The target was a phage protein.

Target sequence: MSTTAFLDKLDYRQLQFCRDECERRIRAIQEEEKKVAWAVTDRGLIFGWFRTEDYLKAVELLARKAAERWELADKENPETKYELNLYIEGNRLPLSEYNALFADGEWG

Starting binder sequence: GPTLEDLAKAKSVEEPTPFGESFRFTVDAGFLAERNGQRVAALRVSQKFGKLTNRLALVARQDGDRLVIIDISDDRNSFDRSDDKNRIILD

Co-folded model of the target and the binder:
Amino acid sequence: MSTTAFLDKLDYRQLQFCRDECERRIRAIQEEEKKVAWAVTDRGLIFGWFRTEDYLKAVELLARKAAERWELADKENPETKYELNLYIEGNRLPLSEYNALFADGEWG
Amino acid sequence: GPTLEDLAKAKSVEEPTPFGESFRFTVDAGFLAERNGQRVAALRVSQKFGKLTNRLALVARQDGDRLVIIDISDDRNSFDRSDDKNRIILD
Repeated sequence: MSTTAFLDKLDYRQLQFCRDECERRIRAIQEEEKKVAWAVTDRGLIFGWFRTEDYLKAVELLARKAAERWELADKENPETKYELNLYIEGNRLPLSEYNALFADGEWG
Repeated sequence: GPTLEDLAKAKSVEEPTPFGESFRFTVDAGFLAERNGQRVAALRVSQKFGKLTNRLALVARQDGDRLVIIDISDDRNSFDRSDDKNRIILD
């Protein structure tokens, strides 16, 4: 049975499920083409990017920035210390974007 | 170094930043304001990392010869379509 012949037999809801299944499978294939880059951030401000293998360097930067941002908040507005939201975010990037991110040697 | 007025007018700040940070901003928009009796700059900025663009809002004030970021608001529409658009915090 051809794909077209199969699809012609489906009702509206069955076609919607097929569409959703196709989208799920396409996303899975796309994820196989990605690599994780680690971003050190505070509430969306990115302080640095690190290669997949350099997670521990990201942890080191996180600790240093957390201390800096804590001291600044303590000096400027102590009540805002508890609004700090520093974290390491893993970003799954297509390989071309991953390579471009590190191409000029600025990060890492 | 740069003043709050320089930031509010600047279209790009790509040298070692006036904030003492080790990354670069493009200032997309800015204006002067007052917060708790202090002059501040409210800024919309872009960070560029290879092909990625990260957009956010900052509030900065003058601290002697340097400028410091005193508030951050997340706007990550360049990475995904977040429905959690954090607001610029201004008085």

All structures and binding effects described here were computed rather than measured.

## Variant 1: F79L

Binder F79, in a loop, had no stable contact with the target. With F79L, binding was expected to stay about level with the starting design. Leucine found no lasting partner either, which may explain the indifference. The starting design remained the running best.

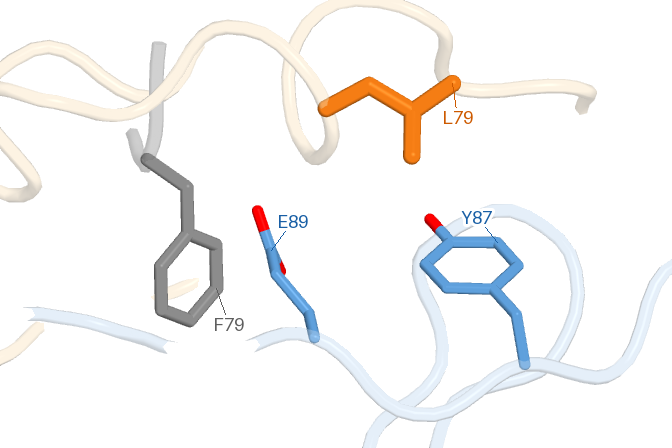
F79L near target Y87 and E89, with the old side chain gray, the new one orange and target residues blue. Dashes in these pictures mark polar contacts in a single prediction; the discussion ignores those that don't recur across predictions.

## Variant 2: F23Q and Q47I

Binder F23, on strand 2, packed against target F47 and W107, while Q47, on strand 3, hydrogen-bonded to the backbone of target I46. Together, F23Q and Q47I produced much weaker predicted binding. The complex could not be modelled reliably, plausibly because both an aromatic ring and a hydrogen-bonding amide had left their sites.

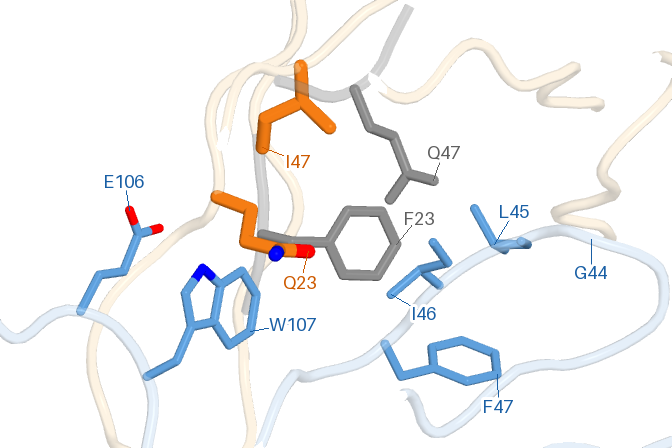
F23Q and Q47I overlaid on the earlier pose, with target G44, L45, I46, F47, E106 and W107.

## Variant 3: K51L, L52H and I69L

Binder K51 rested on target A100, L52 lay against target W49, and I69 made a backbone hydrogen bond to target R69. Calculations indicated that these mutations disfavored complex formation. No dependable arrangement emerged, so the responsible change remained unclear.

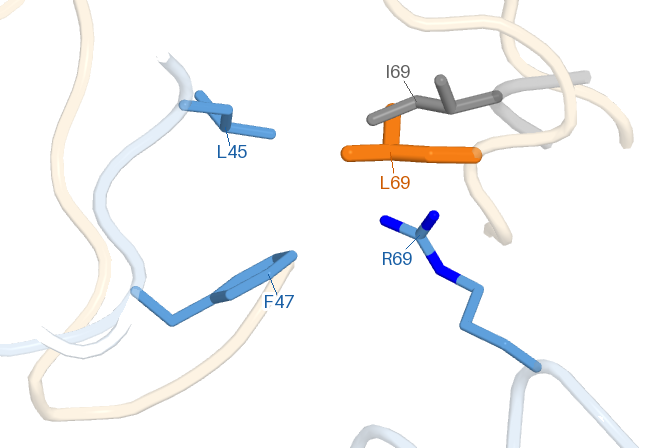
I69L with target L45, F47 and R69.

## Variant 4: Q47I and D74N

Binder Q47 bonded to the backbone of target I46, and D74, on strand 5, grazed target R43. Predicted engagement of the target waned sharply with Q47I and D74N. The binder's placement was uncertain, although isoleucine's inability to form a side-chain hydrogen bond offered a possible reason.

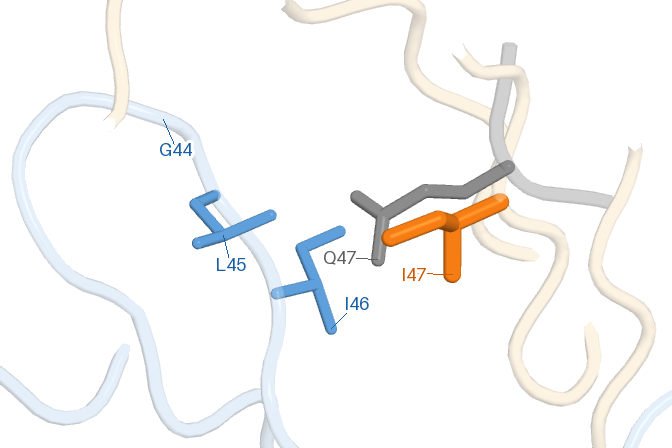
Q47I overlaid on the earlier pose, with target G44, L45 and I46.

## Variant 5: R61Q

Binder R61, on strand 4, formed a salt bridge with target E76. The R61Q variant was predicted to bind worse. Its contacts could not be assigned with confidence, but neutral glutamine presumably forfeited the charge attraction. The starting design was still the running best.

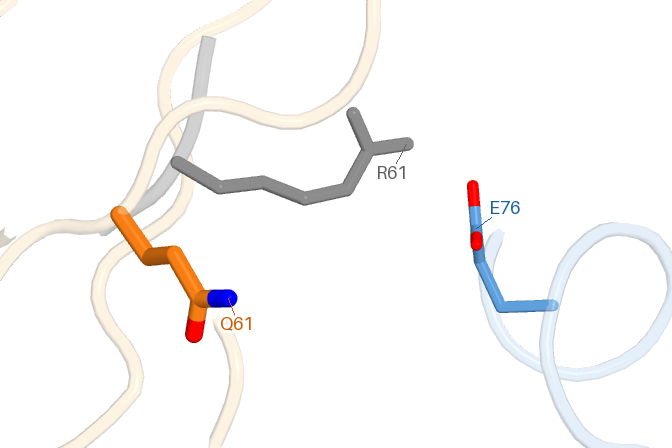
R61Q with target E76.

## Variant 6: D84F

Binder D84 occupied a loop and lacked a steady target partner. Modelled binding was enhanced by D84F, which was carried forward. Phenylalanine made no persistent contact either, and binder R61 now approached the like-charged target K75. The contacts did not explain the gain.

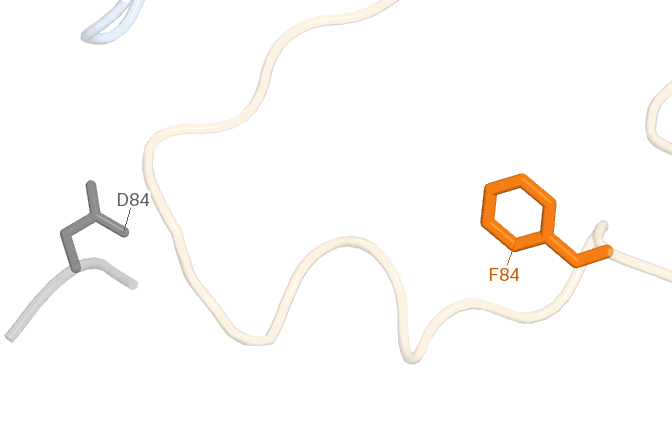
D84F, with no target residue close enough to draw.

## Variant 7: F49M and L52I

Binder F49, on strand 3, nestled among target I46, W49, L101 and W107, and L52, on strand 4, also met target W49. With F49M and L52I, binding was expected to fall far below the running best. Methionine reached only target I46 and W49, while isoleucine lost steady contact. New interactions elsewhere, including a backbone hydrogen bond from binder K48 to target W107, apparently could not compensate for poorer coverage of this hydrophobic patch.

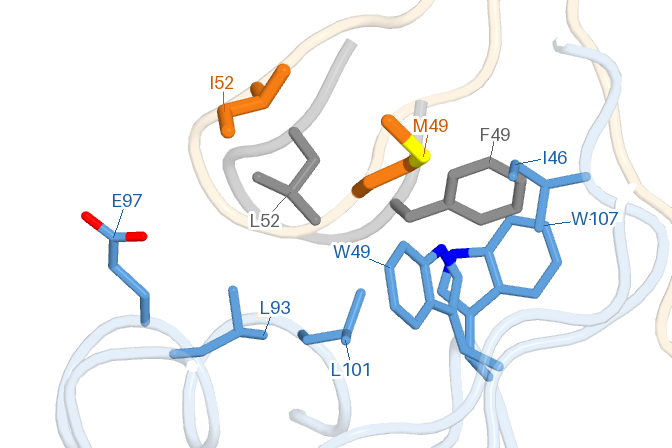
F49M and L52I with target I46, W49, L93, E97, L101 and W107.

## Variant 8: E15I and F79L

Neither binder E15, on strand 1, nor F79 touched the target consistently. E15I with F79L produced tighter predicted binding and became the running best. The new side chains also lacked stable contacts, but the binder shifted, bringing its loop residue F19 against target R69, L72 and L84 and giving up the Q47 hydrogen bond. The benefit therefore seemed indirect. F79L had been neutral alone, hinting at a role for E15I, though that comparison preceded D84F.

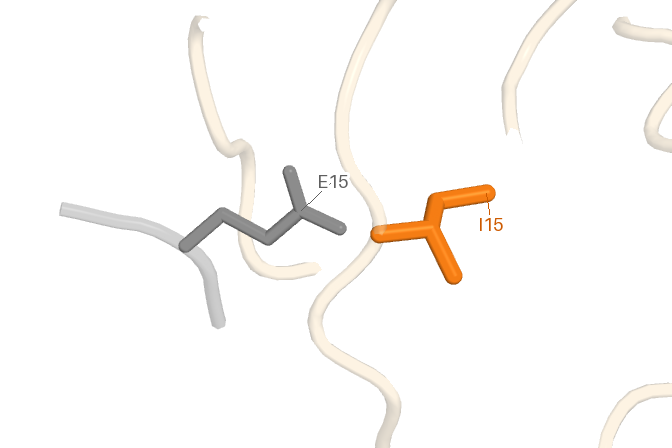
E15I, with no target residue close enough to draw.

## Variant 9: P16V, I72R and R81H

Binder I72, on strand 5, lay against target R43 and L45, whereas P16 on strand 1 and R81 in a loop had no regular partners. Calculations indicated that the mutations favored complex formation, and all three were kept.

R72 preserved the packing, hydrogen-bonded to the backbones of target D42 and R43, and formed a salt bridge with target D42. Binder H81 brushed target R43, V16 made no steady contact, and K85 settled against target E79 and T80. Arginine's long hydrocarbon stem and charged tip plausibly suited this site despite the nearby positive charge of target R43, but its contribution was not isolated.

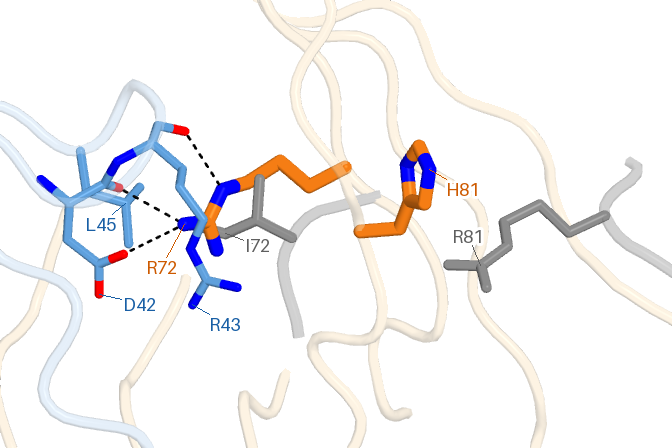
I72R and R81H with target D42, R43 and L45.

## Variant 10: F23M and N54T

Binder F23 now covered target L45, I46 and F47, while N54, on strand 4, hydrogen-bonded to the backbone of target G44. Predicted engagement waned with F23M and N54T. Methionine kept the same neighbors, but threonine exchanged the hydrogen bond for packing against target I46. Either the missing bond or the replacement of a rigid ring by a flexible chain could have been responsible.

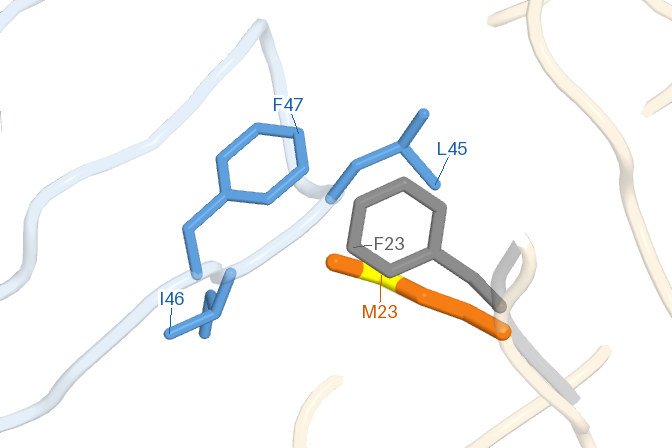
F23M with target L45, I46 and F47.

## Variant 11: P18T and F19D

Binder P18 skimmed target N77, and F19 sat among target R69, L72, T80 and L84. The variant carrying P18T and F19D was predicted to bind far worse. Threonine only grazed target L72. Aspartate formed salt bridges with target K65 and R69, but approached the like-charged target E68 and retained packing only with R69. The charge pairs were probably a poor substitute for burying a ring.

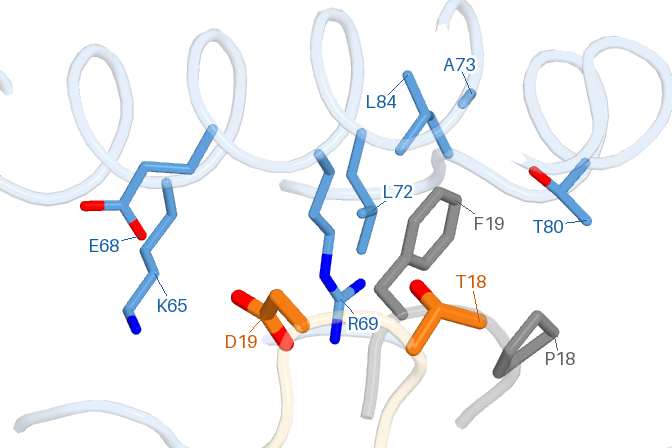
F19D and P18T with target K65, E68, R69, L72, A73, T80 and L84.

## Variant 12: F49S, G50N and L56P

Binder F49 covered the patch around target W49, G50 lightly touched target A100, and L56 leaned on target G44. Modelled binding was greatly diminished by these mutations. The binder moved, S49 and P56 had no stable contacts, and N50 scarcely reached target L101. Serine was probably too small and polar for the patch, and proline may have distorted strand 4, where binder N54 lost its hydrogen bond.

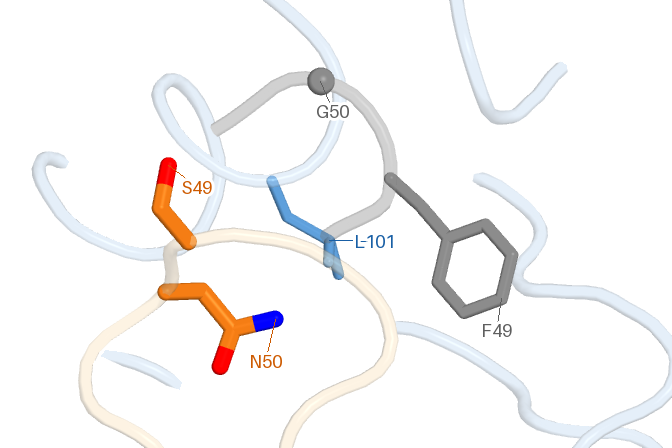
F49S and G50N with target L101.

## Variant 13: F23Y, R72K and K85D

Binder F23 contacted target L45, I46 and F47; R72 held target D42, R43 and L45; and K85 touched target T80 and formed a salt bridge with target E79. With these mutations, binding was expected to decrease steeply relative to the running best. Tyrosine lost target I46, and D85 had no steady partner. K72 kept the hydrogen bond to the backbone of target R43 but lost its packing and its links to target D42. Removing the salt bridges likely contributed, although the effects could not be separated.

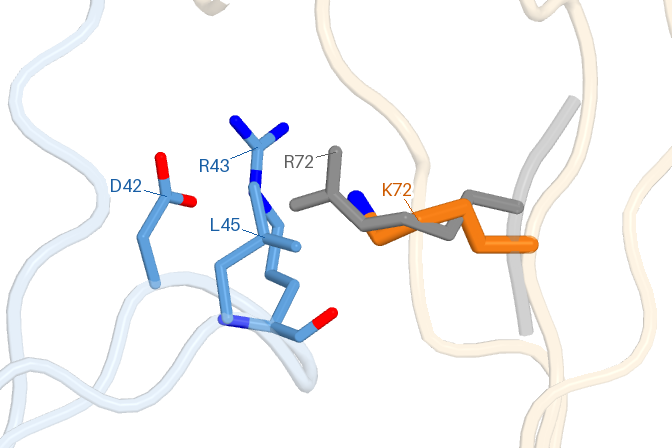
R72K with target D42, R43 and L45.

## Variant 14: F23V and K51R

Binder F23 spanned target L45 through F47, and loop residue K51 met target A100. F23V with K51R produced weaker predicted binding. Arginine maintained the contact with target A100, whereas valine no longer reached target I46, suggesting that it covered the target strand less fully.

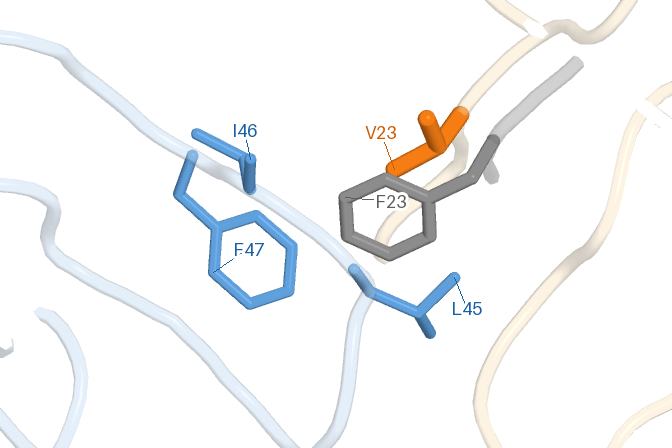
F23V with target L45, I46 and F47.

## Variant 15: E21W and Q47I

Binder E21, on strand 2, packed against target F47 and R69 and formed a salt bridge with the latter. Binder Q47 by now only brushed target G44 and I46. Predicted engagement dropped sharply with E21W and Q47I, and no reliable binding geometry was found. Bulky, uncharged tryptophan may have fitted poorly, but Q47I had also accompanied earlier large losses.

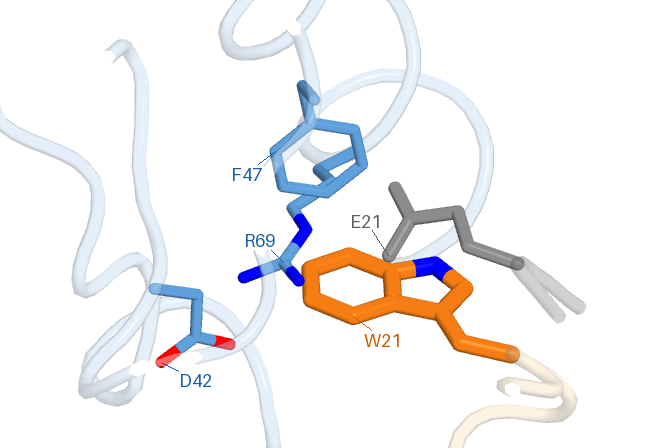
E21W overlaid on the earlier pose, with target D42, F47 and R69.

## Variant 16: F23Q and N54Q

Binder F23 lay across target L45 through F47, and N54 bonded to the backbone of target G44. With glutamine at both positions, the variant was predicted to bind far worse. Q23 touched target L45 and hydrogen-bonded to the backbone of target I46, but lost target F47. Q54 merely grazed target G44 and I46. Aromatic packing and asparagine's shorter reach may both have mattered.

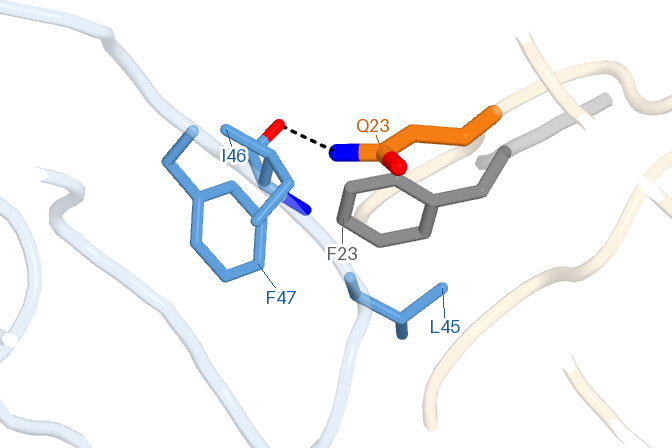
F23Q with target L45, I46 and F47.

## Variant 17: F19R and D83M

Binder F19 contacted target R69, L72, T80 and L84, while loop residue D83 formed a salt bridge with target R43. Computed binding was diminished by F19R and D83M. Arginine packed against target E68 instead, and methionine against target T80. These contacts apparently did not repay the loss of the ring and the salt bridge.

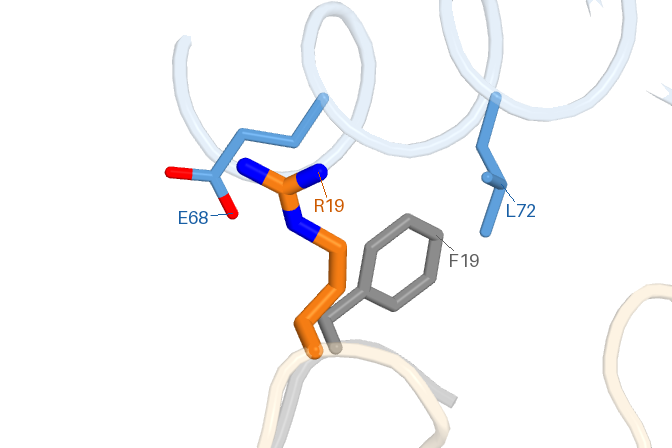
F19R with target E68 and L72.

## The resulting design

The best design overall was variant 9, which carried E15I, P16V, I72R, F79L, R81H and D84F. It was predicted to bind far better than the starting design, with a confidently modelled interface in which binder I15 also reached target L45.

Final binder sequence: GPTLEDLAKAKSVEIVTPFGESFRFTVDAGFLAERNGQRVAALRVSQKFGKLTNRLALVARQDGDRLVIIDRSDDRNSLDHSDFKNRIILD

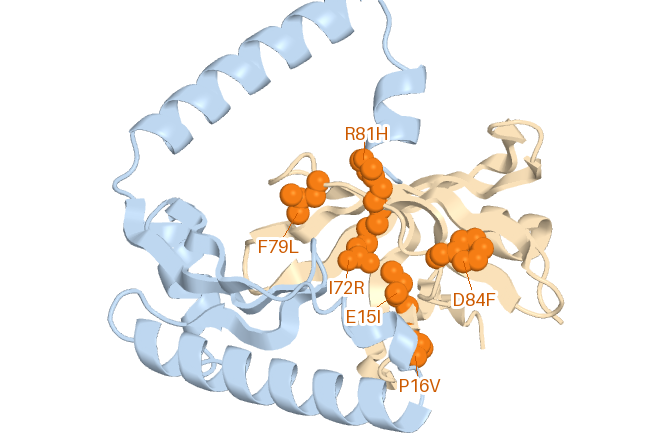
The final complex, with the target pale blue, the binder pale orange and side chains that differ from the start as orange spheres.

The predictions favored phenylalanine at three binder positions: F19 against target R69, L72, T80 and L84; F23 across target L45 through F47; and F49, assisted by L52, on the hydrophobic patch around target W49. Around these, they favored well-matched polar groups, with binder N54 bonding to the backbone of target G44 and R72 engaging target D42 and R43. Binder E21, D83 and K85 supplied charges complementary to target R69, R43 and E79, respectively.

The predictions disfavored variants that replaced those rings with smaller, more flexible or more polar side chains, removed salt bridges, put proline in strand 4, or carried Q47I or R61Q. Because most mutations came in groups, these preferences were largely inferences. The best-supported approach was to preserve the aromatic contacts and their polar neighbors while varying peripheral positions, where even a residue without a steady target contact could improve predicted binding.